# Edits to a minibinder against Cys-tRNA(Pro)/Cys-tRNA(Cys) deacylase

The target is Cys-tRNA(Pro)/Cys-tRNA(Cys) deacylase.

Target sequence: MAKKIKTNALRKLDQQKIPYEIYTYEVTDELDGITVANKIEKPYAQVFKTLVLHGKLNHYVAVIPVAATLDLKSMSKVVGEKKLELLPVKDLEKLTGYIRGGCSPVGMKKLFPTVIDKRAEQFEEIIVSAGQRGIQMQVSLQSLIQLINAKVSPITHED

Starting binder sequence: MSAEEQFQALVREWTEMFLADPKLGEIVKNGTKKQLIDAINEFVAYQMDKHPELKKKYDMFDIARLKELMYERLMKKRRKLRGLSEEDDEDDQ

Predicted structure:
């Protein structure tokens, strides 16, 4: 049997029989999403990065285009927090099971309230980390929303 | 009763249950903020696990909001308890 790539994210998609397409790329020191989009030859608008945030008691996930900047005030309003901060990188793996540059919105250690930026609605399918550096997955937006119980809202700054 | 009124009633009920438990009440009065936050997370997880109808009714966003509202109510109670027991000395920064 040929070895298949198995991450928590891909395992979750397989369990739910959600179709996906895999894109691989060479991992280098440049882990930023724009570099990843270039390496897999996909539009920046279709490739999304996963950011983890915290309030006082709770953690939240924002899924936004790789070239966009998160609007923390908009995100805070959507999730009902007074103030949100990005989770320090040192805490990411312990909380989510993923490392920087390989953080998927699917298959984290537990399910967190997740908001996908409204720009995702331009596409039937979007591209996110498959939960490992060097691997991206393309999945149906609607299937992703249902799988992780996400909200869709404008949470990025206007260009 | 509206859905929002039911939600707020649940927040009040669970806050009072939290305070009434001797160990959790002690954490409110004398524990650190971190200990209080951890206790709220554990209490809510336990209650949701015991009440499958609430799991169906409330999503992750509702649960996060419930925890925040409980924290706010418990911190208000903490400030009152400390003011009544000490001369408004604020020990927990």

All structures and binding effects described here are computational predictions, not measurements.

Step 1. The combined binder edits M60F, F61Y, A64L and Y71L rank far worse than the starting design, which remains the incumbent. All four lie in helix 5. Originally, Met60 rests on target Leu111, Phe112 and Pro113; Phe61 on Val79, Pro113, Val115 and Lys151; Ala64 on Asn58 and Tyr60; and Tyr71 on Lys56 and Leu57. The variant cannot be placed reliably, so the cause is unresolved.

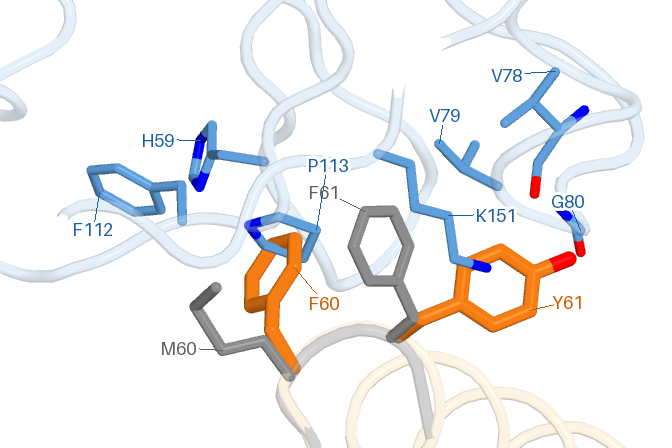
F61Y and M60F, overlaid on the earlier pose near target Val79, Phe112 and Pro113, with old side chains gray, new ones orange and target residues blue. Throughout, dashed lines are the polar contacts of just the one model drawn; only those that persist from model to model count as bonds in the text.

Step 2. M60V is predicted to boost binding and is carried forward. Valine keeps methionine's contacts with target Leu111 and Pro113 but gives up Phe112. A compact, less flexible hydrophobic side chain may fit this loop surface more easily.

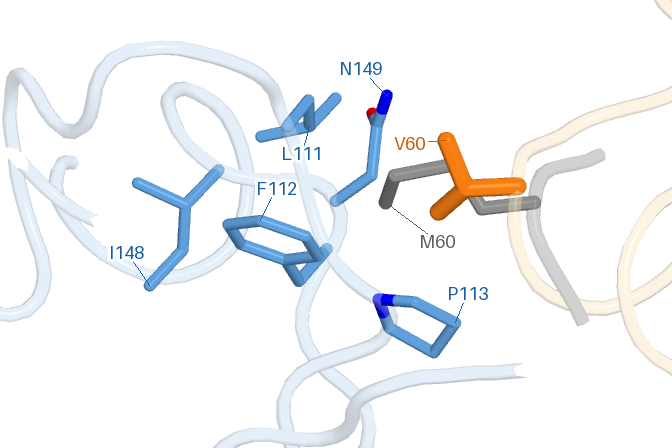
M60V beside target Leu111, Phe112 and Pro113.

Step 3. With F61E, the design ranks far worse and has no dependable pose. The incumbent's Phe61 lies against target Pro113, Thr114, Val115 and Lys151. Glutamate could in principle pair with the lysine, but replacing the ring with a charge probably sacrifices important nonpolar packing.

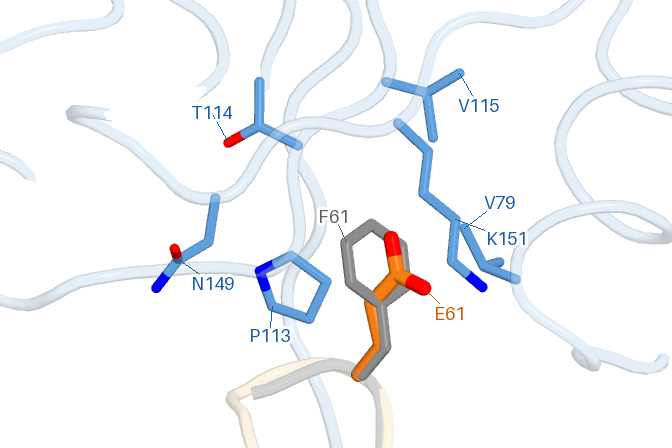
F61E, overlaid on the earlier pose near target Pro113, Val115 and Lys151.

Step 4. Together, I37Y, F61A, K67F and E90D are predicted to diminish binding sharply, leaving the binder's placement uncertain. In the incumbent, Ile37 in helix 3 contacts target Lys56 and Leu57, Lys67 hydrogen-bonds to target Asn58, and Glu90 makes no lasting contact. Removing the Phe61 ring is a plausible cause, though it is not isolated here.

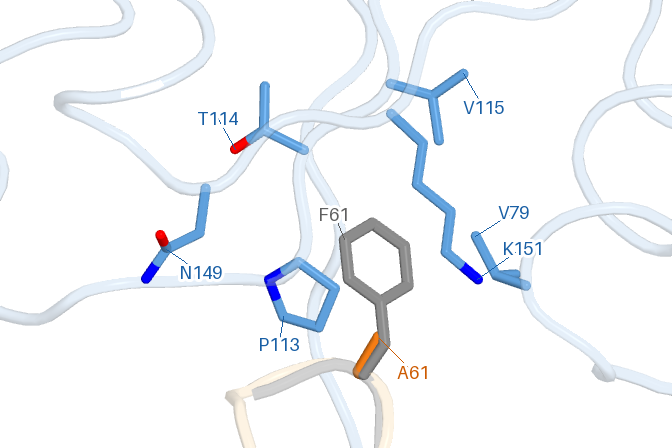
F61A, overlaid on the earlier pose near target Pro113, Thr114 and Val115.

Step 5. A39G, N41Q, I63V and E86P leave the ranking essentially unchanged and are not kept. In helix 3, Gln41 preserves the hydrogen bond from Asn41 to the backbone of target Leu57, suggesting that either amide can serve. The other positions form no stable target contacts before or after.

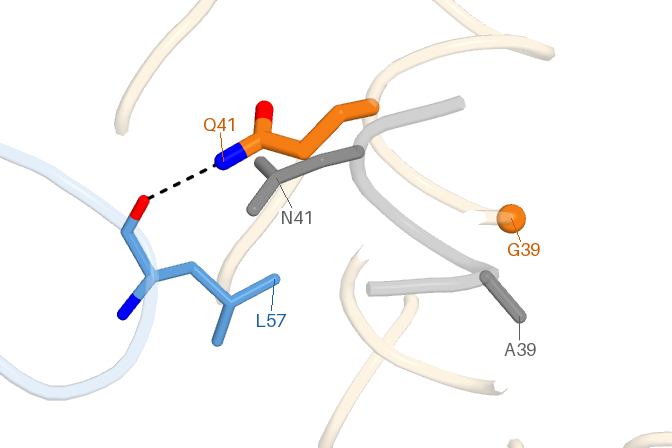
N41Q and A39G, shown with target Leu57.

Step 6. The set I40M, F61Y, K67R and E68I ranks far below the incumbent. Met40 loses the contact Ile40 makes with target Leu57. Tyr61 retains target Pro113 and Lys151 and hydrogen-bonds to the Thr114 backbone, but no longer packs against Val115. Arg67 keeps the bond to target Asn58, while Ile68 loses glutamate's bond to that residue and still touches target Glu81. Lost hydrophobic packing may contribute, but the edits cannot be separated.

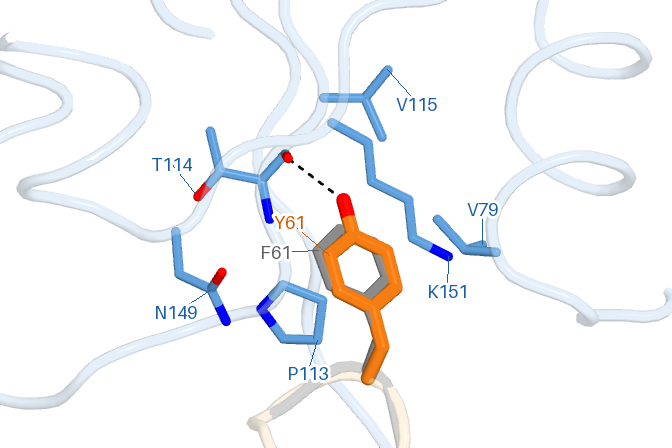
F61Y among target Pro113, Thr114, Val115 and Lys151.

Step 7. A large drop in predicted binding follows F61M. Methionine contacts target Val79 and Pro113, but the ring's contacts with Thr114, Val115 and Lys151 disappear. A new hydrogen bond from binder Asp59 to target Asn149 does not compensate. The site appears to need a broad, flat side chain as well as hydrophobicity.

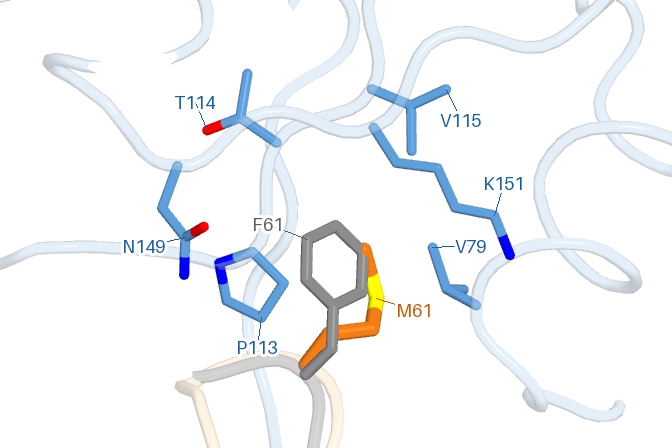
F61M near target Val79, Pro113 and Val115.

Step 8. Combining Q35A, I40T, K80E and S85T gives a design that ranks better and becomes the incumbent, retaining M60V. Only position 40 steadily touches the target, and threonine, branched like isoleucine but smaller and more polar, still rests on target Leu57. The contacts do not explain the gain, and no single edit can be credited.

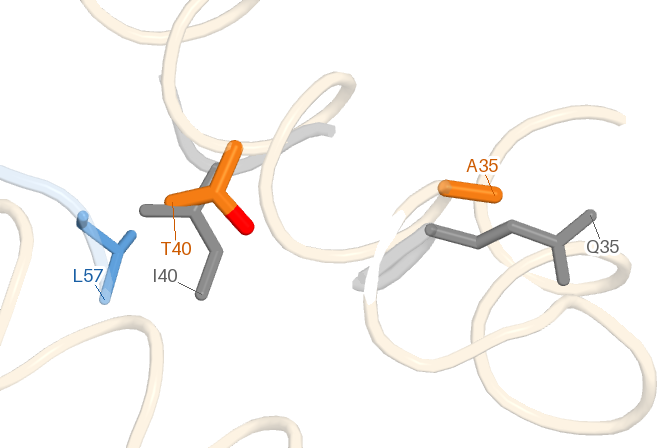
I40T and Q35A, shown with target Leu57.

Step 9. I37V, K67G, E68D and E72Q together rank far worse, and no reliable complex emerges. The incumbent's Ile37 contacts target Leu57, Lys67 lies near target Lys110, and Glu72 grazes target Lys82. Its Glu68 bonds to target Asn58 while sitting against the like-charged Glu81. Shorter side chains may weaken these contacts, and glycine may destabilize helix 5.

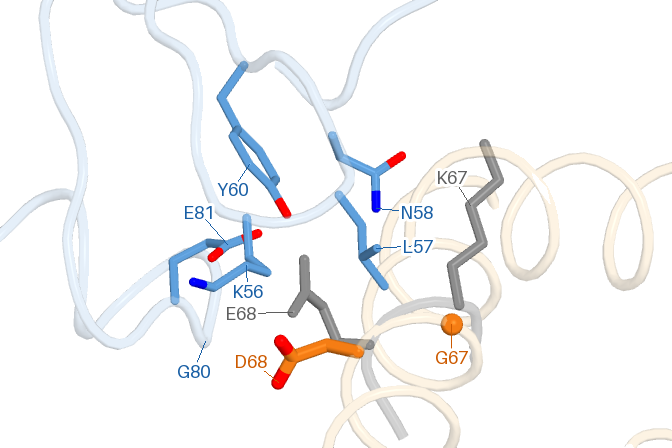
E68D and K67G near target Leu57, Asn58 and Glu81.

Step 10. Predicted binding diminishes greatly with A64Y, K67H, E68K and Y71I. The incumbent's Ala64 sits against target Asn58 and Tyr60, with a backbone hydrogen bond to Asn58, and Tyr71 rests on target Leu57. Lys68 might complement target Glu81, whereas Tyr64 may be too bulky. Without a trustworthy pose, neither idea can be confirmed.

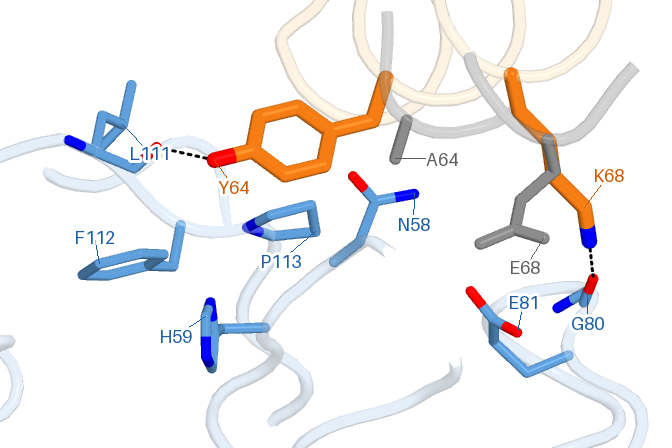
A64Y and E68K near target Asn58, Glu81 and Pro113.

Step 11. K76E ranks about level with the incumbent and is not adopted. Neither side chain at this helix 5 position engages the target consistently, which probably explains why reversing the charge matters so little.

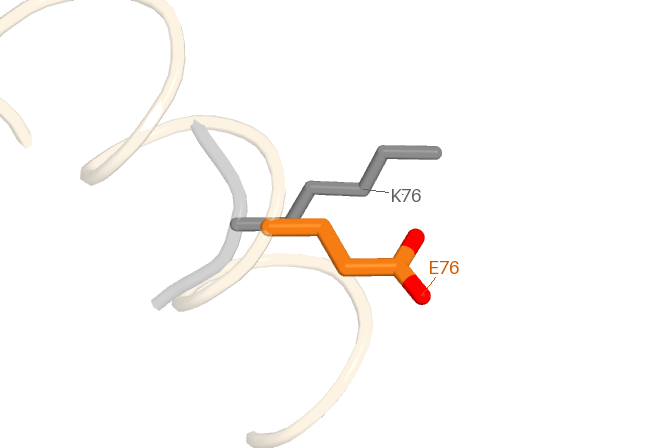
K76E, with no target residue close enough to be drawn.

Step 12. The single edit A64T ranks far worse. Threonine still contacts target Asn58 and Tyr60 and adds Pro113, but the backbone hydrogen bond to Asn58 is lost. Binder Val60 gains target Phe112, while binder Thr40 and Asn41 both lose their hold on target Leu57. Even modest extra bulk seems to shift the binder away from this loop.

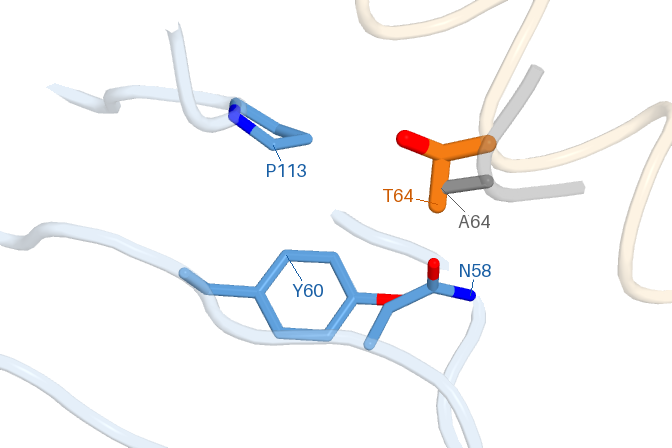
A64T beside target Asn58, Tyr60 and Pro113.

Step 13. V60F is predicted to diminish binding substantially. Phenylalanine keeps valine's contacts with target Leu111 and Pro113 and also reaches Asn149, so lost contacts do not explain the result. Since valine also outranks methionine, this position probably suits a small hydrophobic side chain.

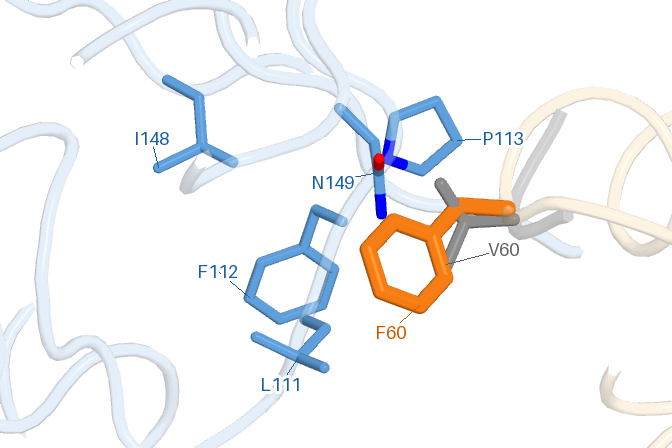
V60F near target Leu111, Pro113 and Asn149.

Step 14. The variant carrying V60P, F61Y, E68S and E72F ranks far worse, with its position on the target unresolved. The edits alter both residues that rest on target Pro113 and remove the carboxylate that bonds to target Asn58. Proline could distort helix 5, and the tyrosine hydroxyl may fit poorly, but their separate effects are unknown.

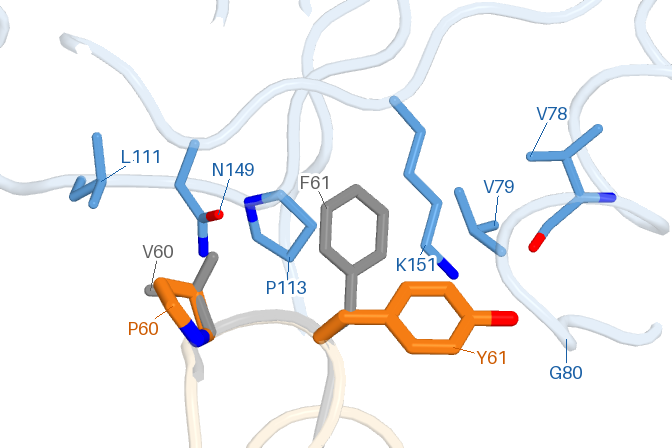
F61Y and V60P, overlaid on the earlier pose near target Val79, Leu111 and Pro113.

Step 15. For F61T, predicted binding falls steeply and no credible pose remains. Threonine is probably too short and polar to span the surface that Phe61 covers across target Pro113, Thr114, Val115 and Lys151, consistent with the glutamate and methionine results.

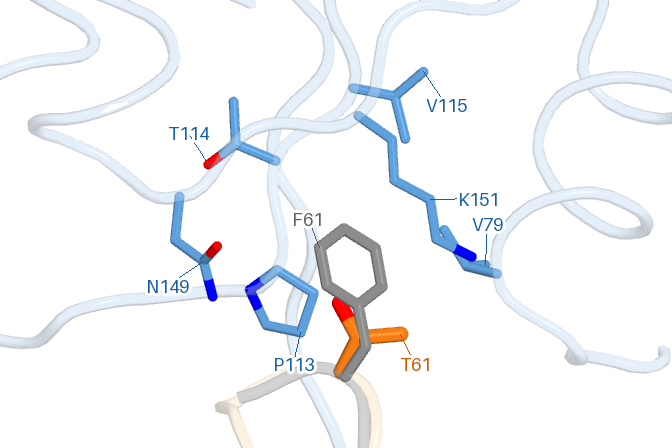
F61T, overlaid on the earlier pose near target Pro113, Val115 and Lys151.

Step 16. E68V ranks better and joins the incumbent. Valine gives up the hydrogen bond to target Asn58 and only brushes Asn58, Tyr60, Gly80 and Glu81. Elsewhere, binder Ile37 gains target Lys56 and binder Phe61 gains target Val79. Removing the repulsion with Glu81 plausibly lets the binder settle more favorably. Earlier variants lacking this negative charge carry other edits that may mask any benefit.

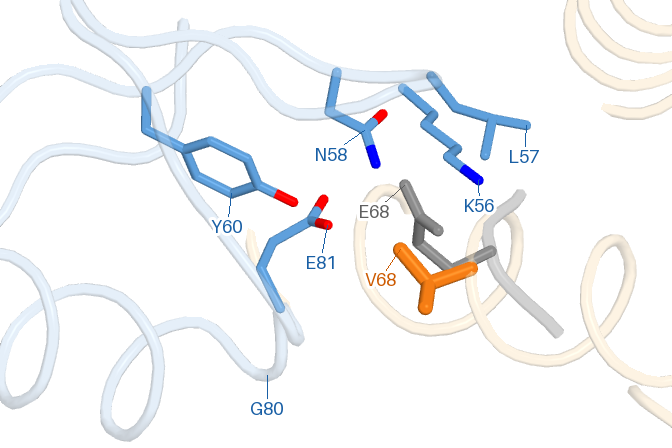
E68V near target Asn58, Tyr60, Gly80 and Glu81.

Step 17. V60S, A64N, K67Q and Y71V jointly rank far worse and yield no convincing complex. Serine replaces the nonpolar group on target Leu111 and Pro113, and asparagine adds bulk beside target Asn58. Lys67 and Tyr71, both now resting on target Leu57, are replaced too. Any of these changes could contribute.

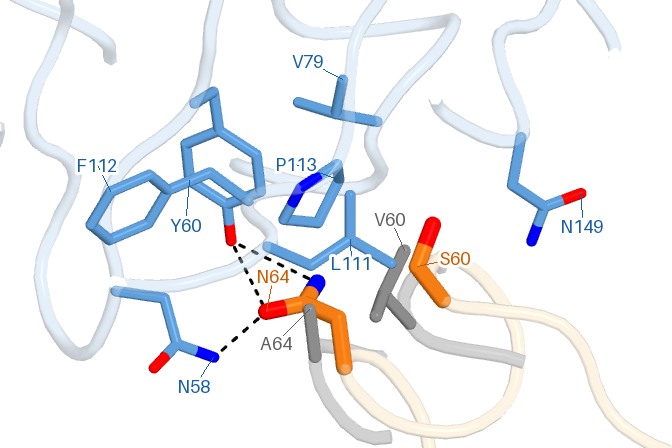
A64N and V60S near target Asn58, Tyr60, Leu111 and Pro113.

The best design comes from step 16 and carries Q35A, I40T, M60V, E68V, K80E and S85T. It ranks far better than the start, and its interface is modelled with confidence.

Final binder sequence: MSAEEQFQALVREWTEMFLADPKLGEIVKNGTKKALIDATNEFVAYQMDKHPELKKKYDVFDIARLKVLMYERLMKKRRELRGLTEEDDEDDQ

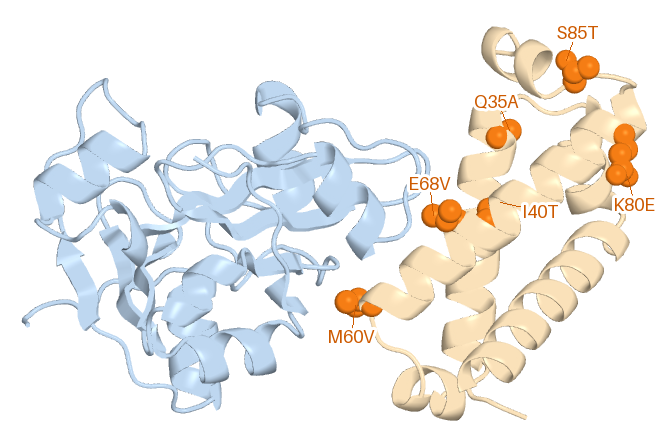
The final complex, with the target pale blue, the binder pale orange and side chains that differ from the start as orange spheres.

The predictions favor a binder that holds two parts of this target. On the patch formed by target Val79, Pro113, Thr114, Val115 and Lys151, they favor phenylalanine at binder position 61. Glutamate, methionine and threonine each rank far worse there, while tyrosine and alanine appear only in poorly ranked combinations. Next to it, position 60 prefers compact valine against target Leu111 and Pro113 over methionine or phenylalanine.

At the target's Lys56 to Asn58 loop, the predictions favor a small Ala64 whose backbone can bond to Asn58. Binder Ile37, Thr40, Lys67 and Tyr71 pack around target Leu57, and an amide at position 41 bonds to its backbone, although none of these is tested alone. Near target Glu81, neutral valine is favored over glutamate at binder position 68. The main things to avoid are losing the Phe61 ring, adding bulk at positions 60 or 64, and placing a negative charge at 68.